Nanobody substitutions against Helicobacter pyrroline-5-carboxylate reductase

Target, pyrroline-5-carboxylate reductase: MNNLLFIGYGHMTQAILKGMRAFLNPQQNIIIAGRNPANIEPFLKQEGLDFIKLKACNTICVDDMVVFLTLKPYAFNQFTYTGVANAVLSALAGVSIATLKQHLTANVFVRFMPNIAASMGLSATTMYLEPANTPQTPHLVTLLECFGSVVSVDKEHLIDASMATNGSSLAFLSLVAQGLIDAGVREGLSYKQAFRLVQRSFEGFASLLTTQSPQDITTAICTPGGASIEGLSVLEDRGVRGALMQACHAAVNKYR

Starting nanobody, numbered sequentially along the chain: QVQLVESGGGPVEAGGSLRLSCAASGRTDTVNVMAWFRQAPGKEREFLSVLVIRTEITSIADSVKGRFTMSRDPAKITVYLQMNGLKPEDTAVYYCAALRRPSILDLDPPSTYDDWGQGTQVTVSS

This is the structural model for those sequences.
Amino acid sequence: MNNLLFIGYGHMTQAILKGMRAFLNPQQNIIIAGRNPANIEPFLKQEGLDFIKLKACNTICVDDMVVFLTLKPYAFNQFTYTGVANAVLSALAGVSIATLKQHLTANVFVRFMPNIAASMGLSATTMYLEPANTPQTPHLVTLLECFGSVVSVDKEHLIDASMATNGSSLAFLSLVAQGLIDAGVREGLSYKQAFRLVQRSFEGFASLLTTQSPQDITTAICTPGGASIEGLSVLEDRGVRGALMQACHAAVNKYR
Amino acid sequence: QVQLVESGGGPVEAGGSLRLSCAASGRTDTVNVMAWFRQAPGKEREFLSVLVIRTEITSIADSVKGRFTMSRDPAKITVYLQMNGLKPEDTAVYYCAALRRPSILDLDPPSTYDDWGQGTQVTVSS
């Protein structure tokens, strides 16, 4: 049984805990630490996780712990860390493993990039480990799988690149969803009807991707001379693909 | 819910090689992790290796590192244990185990695993 330590109690911590709650029980040693960890008590009570221990402290002992760093990057340097962690799993955007090693000692360092769907157990999570291929590596992967799917990358900078595919990209998809909803209203649907239809279309599209490429899906829908190819031609004329690539590149560059 | 069948065991001379297979059937869509253990006469089950199905990430116990490797079939839930440089002390019953969903638990203890095969005997002669 692993000893879990969460340093941080904000939205990221809550999303991860909610996504993994089916795998947690009172006999596990799970601690949330920070300056004011009592702030998470309403969430813990709501989710049936009030067995999790809270520790208010400025000096955090990480001995033999699997440590989740889920606080804001600017708060990381405000604590003193002691001991040798079994693993440090950092969700801190823009904080390198080299920077983490200046403050923490661990048998393995992990950077991971989840997304907000973690709270539903549907995170698309990127992970990078240093060193790679330790005896702990399979366990750390299954731990992160408790709140979603995991893709391992072999270079640290690819964590930052994942902003393009599974981080900020959800905000870009939200913009697309709003556009389609508004388009449905323009064509005479109620907002409620348009919202429901777009939501179900996203769900169906995600399912189709499990067996088909985007190109295959497009080919299946766009019959010769049909309405779908006409609409797609408008999007291609407006450069939607290029705009998305440039938006993703801008988001990735924020942390470079 | 998941049935596991080991094969590929048998007698082998010291220094030789064997490849064990473990085929999973039943609700194989639920399998998250597969592992190899062994049990020598009079001893407890010893962890050897583990593989996470979706990522194919593996780990090998220090006692057999450099000699044993674990892999899987790309098309189905079947895992392999390639054993090279076999020694008489490798004589044991080799077991395959499966864990059906993600877990926060350590993967080394036998108690972590949901399903077990019947085992296959490996006997290494001098």

All structures and binding outcomes were computed predictions, not measurements.

1. S103R replaced a serine in the binder's CDR3 loop that made a backbone hydrogen bond with target Thr142. For predicted binding, the substitution was very harmful. The candidate could not be placed reliably on the target, so its contacts were unknown. Arginine may have been too large for the site.

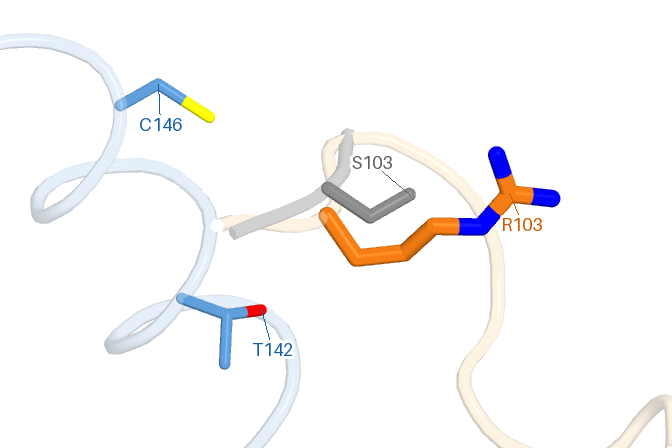
S103R near target Thr142 and Cys146, with the old side chain gray, the new one orange and target residues blue. Only one of the repeated predictions is pictured each time, with dashes for its possible hydrogen bonds; the text follows the consensus of the predictions, so the two can differ.

2. I104V shortened a CDR3 side chain lying against target Leu24, Gln28 and Leu143. Once it was introduced, the modelled interaction persisted about unaltered, and the baseline was kept. Valine met target Phe23 and Leu143 and made backbone hydrogen bonds with Asn2 and His139, perhaps offsetting the contacts it gave up.

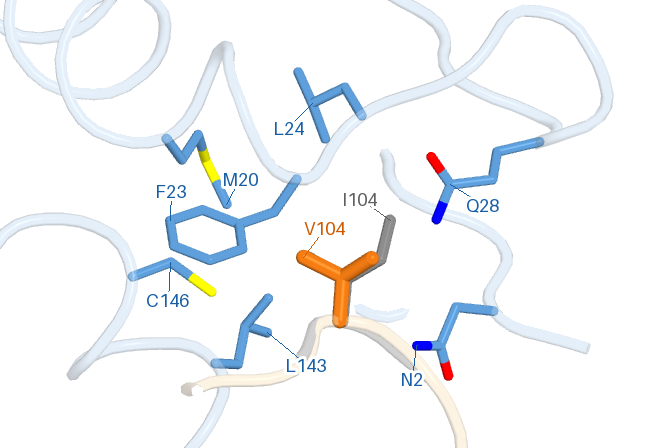
I104V among target Phe23, Leu24, Gln28 and Leu143.

3. I57G removed a CDR2 side chain that rested on target Thr137 and Pro138. The main finding was that it greatly weakened the predicted interaction. No dependable binding arrangement emerged. Glycine probably took away nonpolar cover from this target helix and may have loosened the loop.

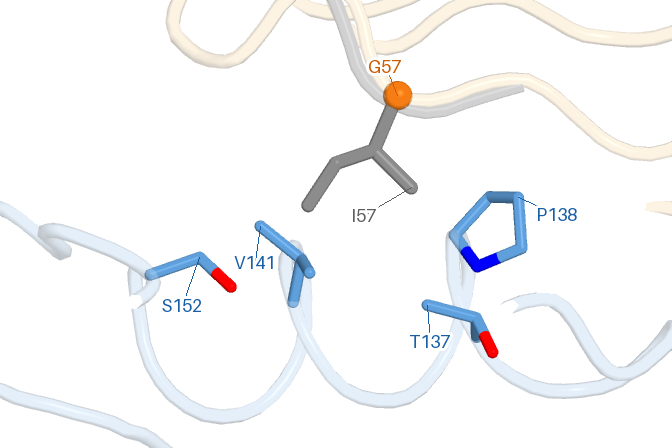
I57G overlaid on the baseline pose, near target Thr137, Pro138 and Val141.

4. L105N put an amide at a CDR3 position that made a backbone hydrogen bond with target His139. Against the baseline, the predicted advantage went to the candidate, which became the new baseline. Asn105 kept that bond and added a hydrogen bond to target Gln28, a likely source of the gain. Binder Ile104 also gained contacts with target Asn2 and Phe23, while binder Val52 lost target Val141.

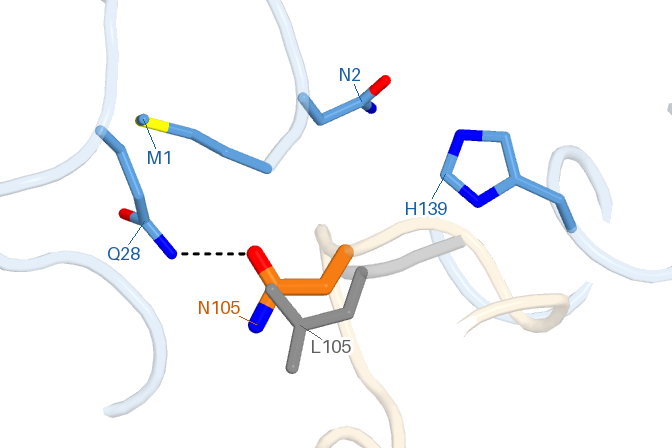
L105N near target Asn2, Gln28 and His139.

5. T58W+R101Y+I104V changed CDR2 and CDR3 together. Binder Thr58 had only grazed target Pro138, while binder Arg101 lay against target Phe23. Binder Ile104 touched target Leu4, Phe23, Leu24, Gln28 and Leu143, with a backbone hydrogen bond to Asn2. For computed binding, the combination was beneficial, and it was carried forward. Trp58 and Tyr101 merely brushed target Pro138 and Phe23, respectively, and Val104 retained target Phe23, Leu24 and Leu143. Binder Val52 and Ile57 gained contact with target Val141, while binder Arg54 lost a salt bridge to target Glu145. Better seating of CDR2 may have helped, but no single substitution could be credited.

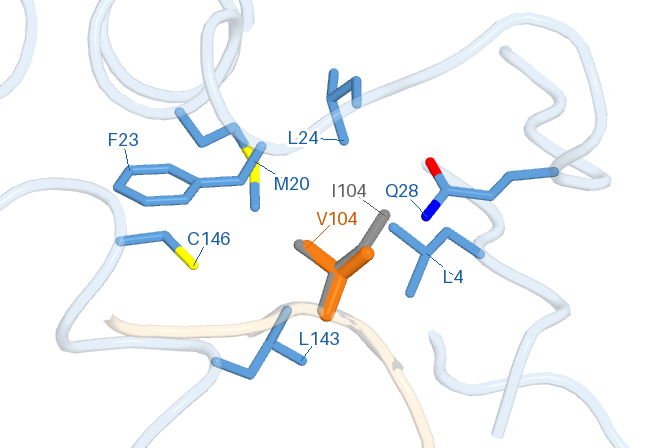
I104V among target Leu4, Phe23, Leu24, Gln28 and Leu143.

6. S103L+V104L+N105G altered a CDR3 stretch in which Ser103 hydrogen-bonded to target Thr142, Val104 sat against target Phe23, Leu24 and Leu143, and Asn105 bonded to target Gln28 and His139. With these in place, the predicted interaction weakened sharply. The complex was too uncertain to assign contacts. Added bulk or the missing amide could have been responsible.

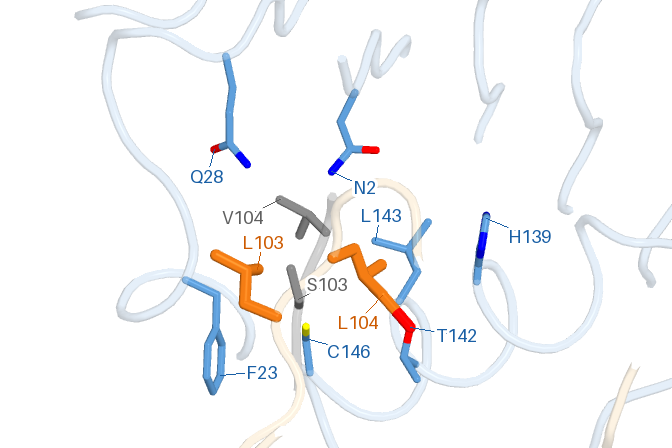
S103L and V104L near target Phe23, His139, Thr142 and Leu143.

7. N32S shortened a CDR1 residue that hydrogen-bonded to target Thr142 and Glu145. The point to note was that it strengthened the modelled interaction, so it joined the baseline. Ser32 only skimmed those two residues, while binder Val104 gained a backbone hydrogen bond with target His139. The local contacts did not explain the gain, although a smaller residue may have let CDR3 settle better.

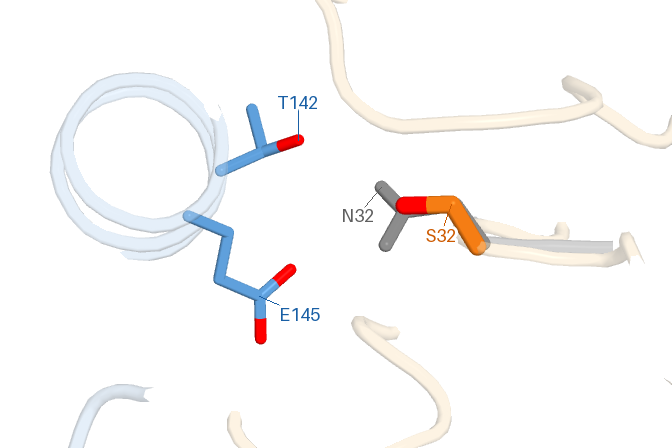
N32S beside target Thr142 and Glu145.

8. S32R+V104L+N105L replaced the serine skimming target Thr142 and Glu145, the valine touching target Phe23, Leu24, Leu143 and His139, and the asparagine bonded to target Gln28. In predicted binding, the advantage lay heavily with the baseline. Arg32 found no consistent partner. Leu104 met target Phe23, Leu24 and Cys146, with a backbone hydrogen bond to Asn2. Leu105 made a backbone bond with target His139, but the Gln28 bond was gone, plausibly accounting for part of the loss.

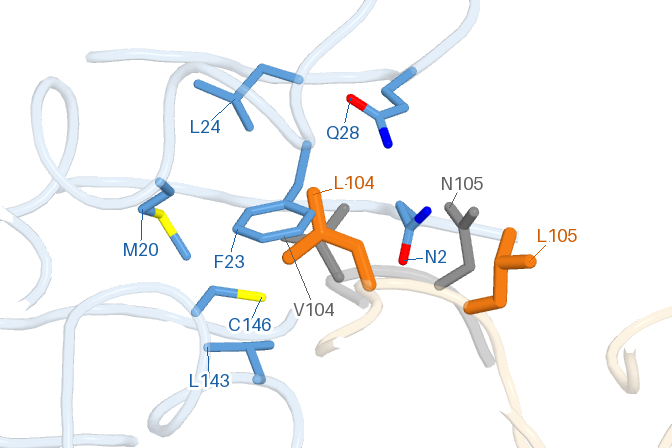
V104L and N105L near target Phe23, Leu24, Gln28 and Cys146.

9. S32R+S103G+V104L changed the same Ser32 and Val104 along with binder Ser103, by then only lightly touching target Thr142, Leu143 and Cys146. For predicted binding, the set was harmful. Arg32 again lacked a stable contact, Gly103 made only glancing ones, and Leu104 held only target Phe23. Binder Pro102 traded target Phe23, Glu145 and Cys146 for Thr142, and binder Thr55 reached target Val150. Poorer CDR3 packing seemed the likely cause.

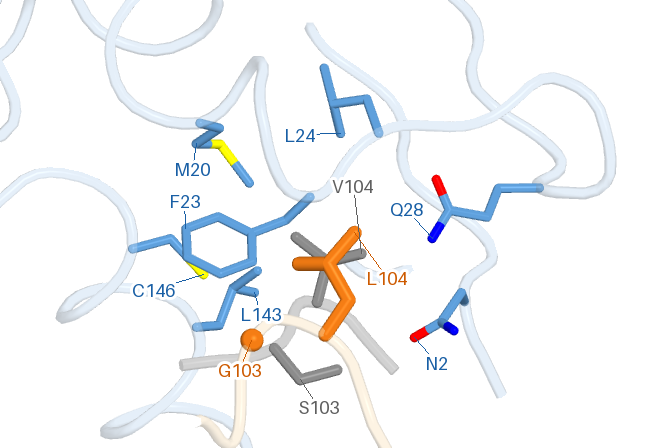
S103G and V104L near target Phe23, Leu24, Leu143 and Cys146.

10. N105F exchanged the amide bonded to target Gln28 for an aromatic ring. Once it was introduced, the computed interaction weakened. Phe105 leaned on Gln28 without hydrogen-bonding to it. Together with the earlier gain over leucine, this suggested that the polar bond mattered more here than nonpolar bulk.

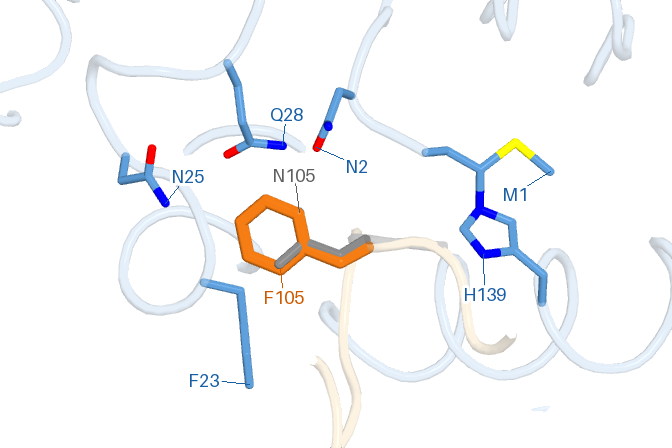
N105F near target Asn2, Gln28 and His139.

11. D108N neutralized a CDR3 residue with no lasting target contact. The upshot was that it left the predicted interaction essentially alone, and it was not retained. Asn108 also had no regular partner, which probably explained the tolerance. The backbone hydrogen bond with target His139 moved from binder Val104 to Asn105.

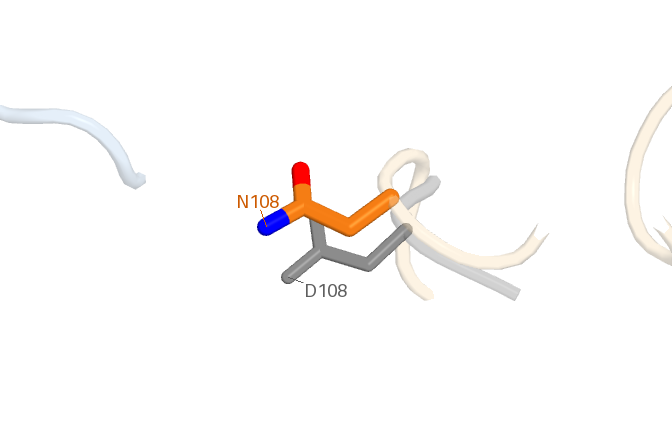
D108N, with no target residue close enough to be drawn.

12. I57M+P102V+S103Y changed the isoleucine covering target Thr137, Pro138 and Val141, the proline against target Phe23, Glu145 and Cys146, and the serine grazing target Thr142, Leu143 and Cys146. The computed comparison favored the baseline by a wide margin. No credible pose was found. Lost proline rigidity, tyrosine's bulk or a poorer methionine fit might each have contributed.

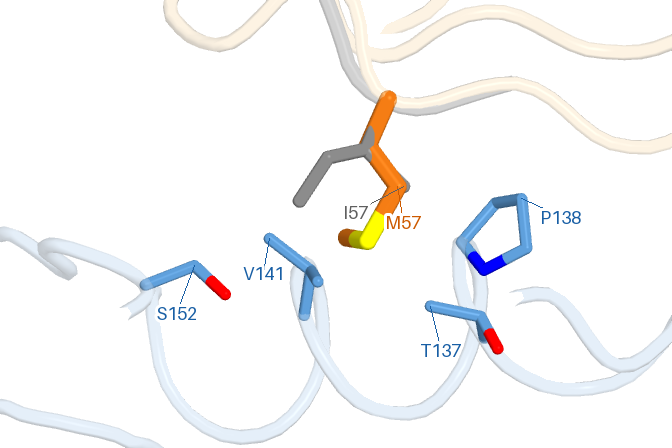
I57M overlaid on the baseline pose, near target Thr137, Pro138 and Val141.

13. D106K reversed the charge of a CDR3 residue in faint contact with target Met1, Asn2 and His139. For modelled binding, it was severely harmful. Lys106 made no persistent contact and the binder shifted, losing the Ile57 contact with target Val141 and the Val104 bond with target His139. A positive charge may have been unfavorable near the target chain's amino terminus.

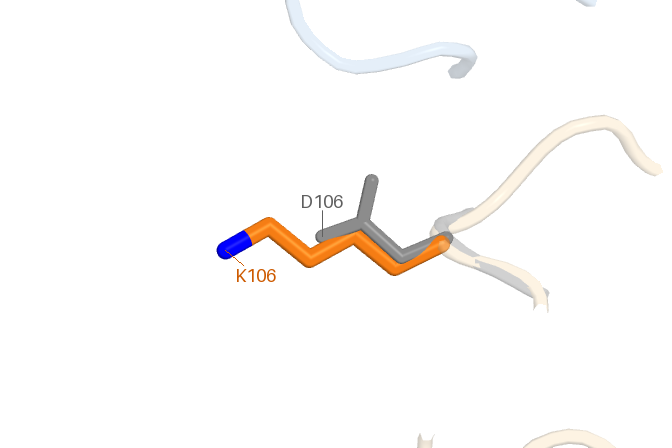
D106K with the previous binder overlaid on the new pose and no target residue near enough to be drawn.

14. S103V put a branched side chain in place of the serine lightly touching target Thr142, Leu143 and Cys146. With valine introduced, the predicted interaction weakened, and the baseline stood. Val103 brushed the same residues, so the contacts did not explain the loss. Branching may have strained the loop, or the hydroxyl may have been missed.

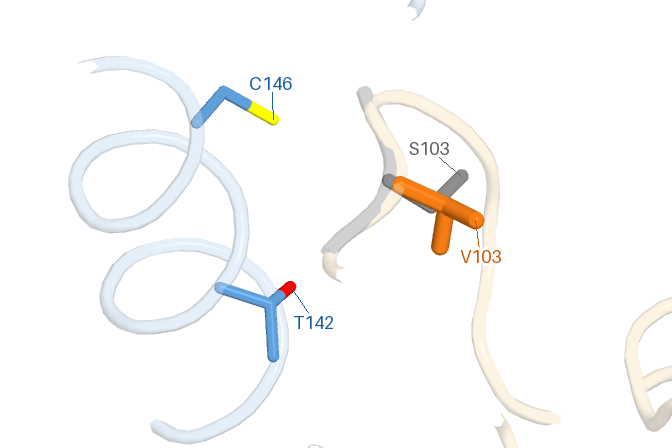
S103V beside target Thr142 and Cys146.

The best design carried N32S+T58W+R101Y+I104V+N105 in place of Leu105: QVQLVESGGGPVEAGGSLRLSCAASGRTDTVSVMAWFRQAPGKEREFLSVLVIRTEIWSIADSVKGRFTMSRDPAKITVYLQMNGLKPEDTAVYYCAALRYPSVNDLDPPSTYDDWGQGTQVTVSS

Its predicted binding was far better than that of the starting nanobody, with moderate confidence in the modelled interface.

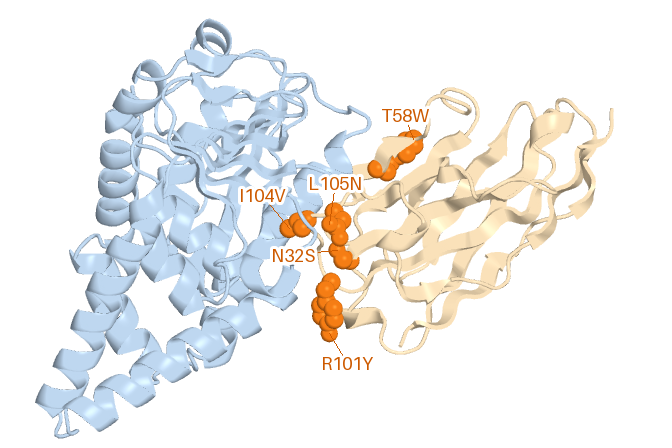
The final complex, with the target pale blue, the binder pale orange and side chains that differ from the start as orange spheres.

The predictions favored nonpolar cover for two target patches. Binder Val50, Val52, Ile57 and Leu107 gathered around target Pro138, while binder Pro102 and Val104 covered target Phe23, Leu24, Leu143 and Cys146. At position 104, valine and isoleucine were comparable. Hydrogen bonds supplemented this packing, from binder Asn105 to target Gln28, Arg54 to target Ser149, and Ser59 to the backbone of target Pro135.

On the binder, the predictions preferred asparagine to leucine or phenylalanine at 105, and a small serine at both 32 and 103. They disfavored glycine at 57, arginine or valine at 103, and lysine in place of Asp106. Trp58 and Tyr101 entered only as part of a beneficial combination, and Arg32 and Leu104 only in harmful ones, so their individual effects remained unresolved.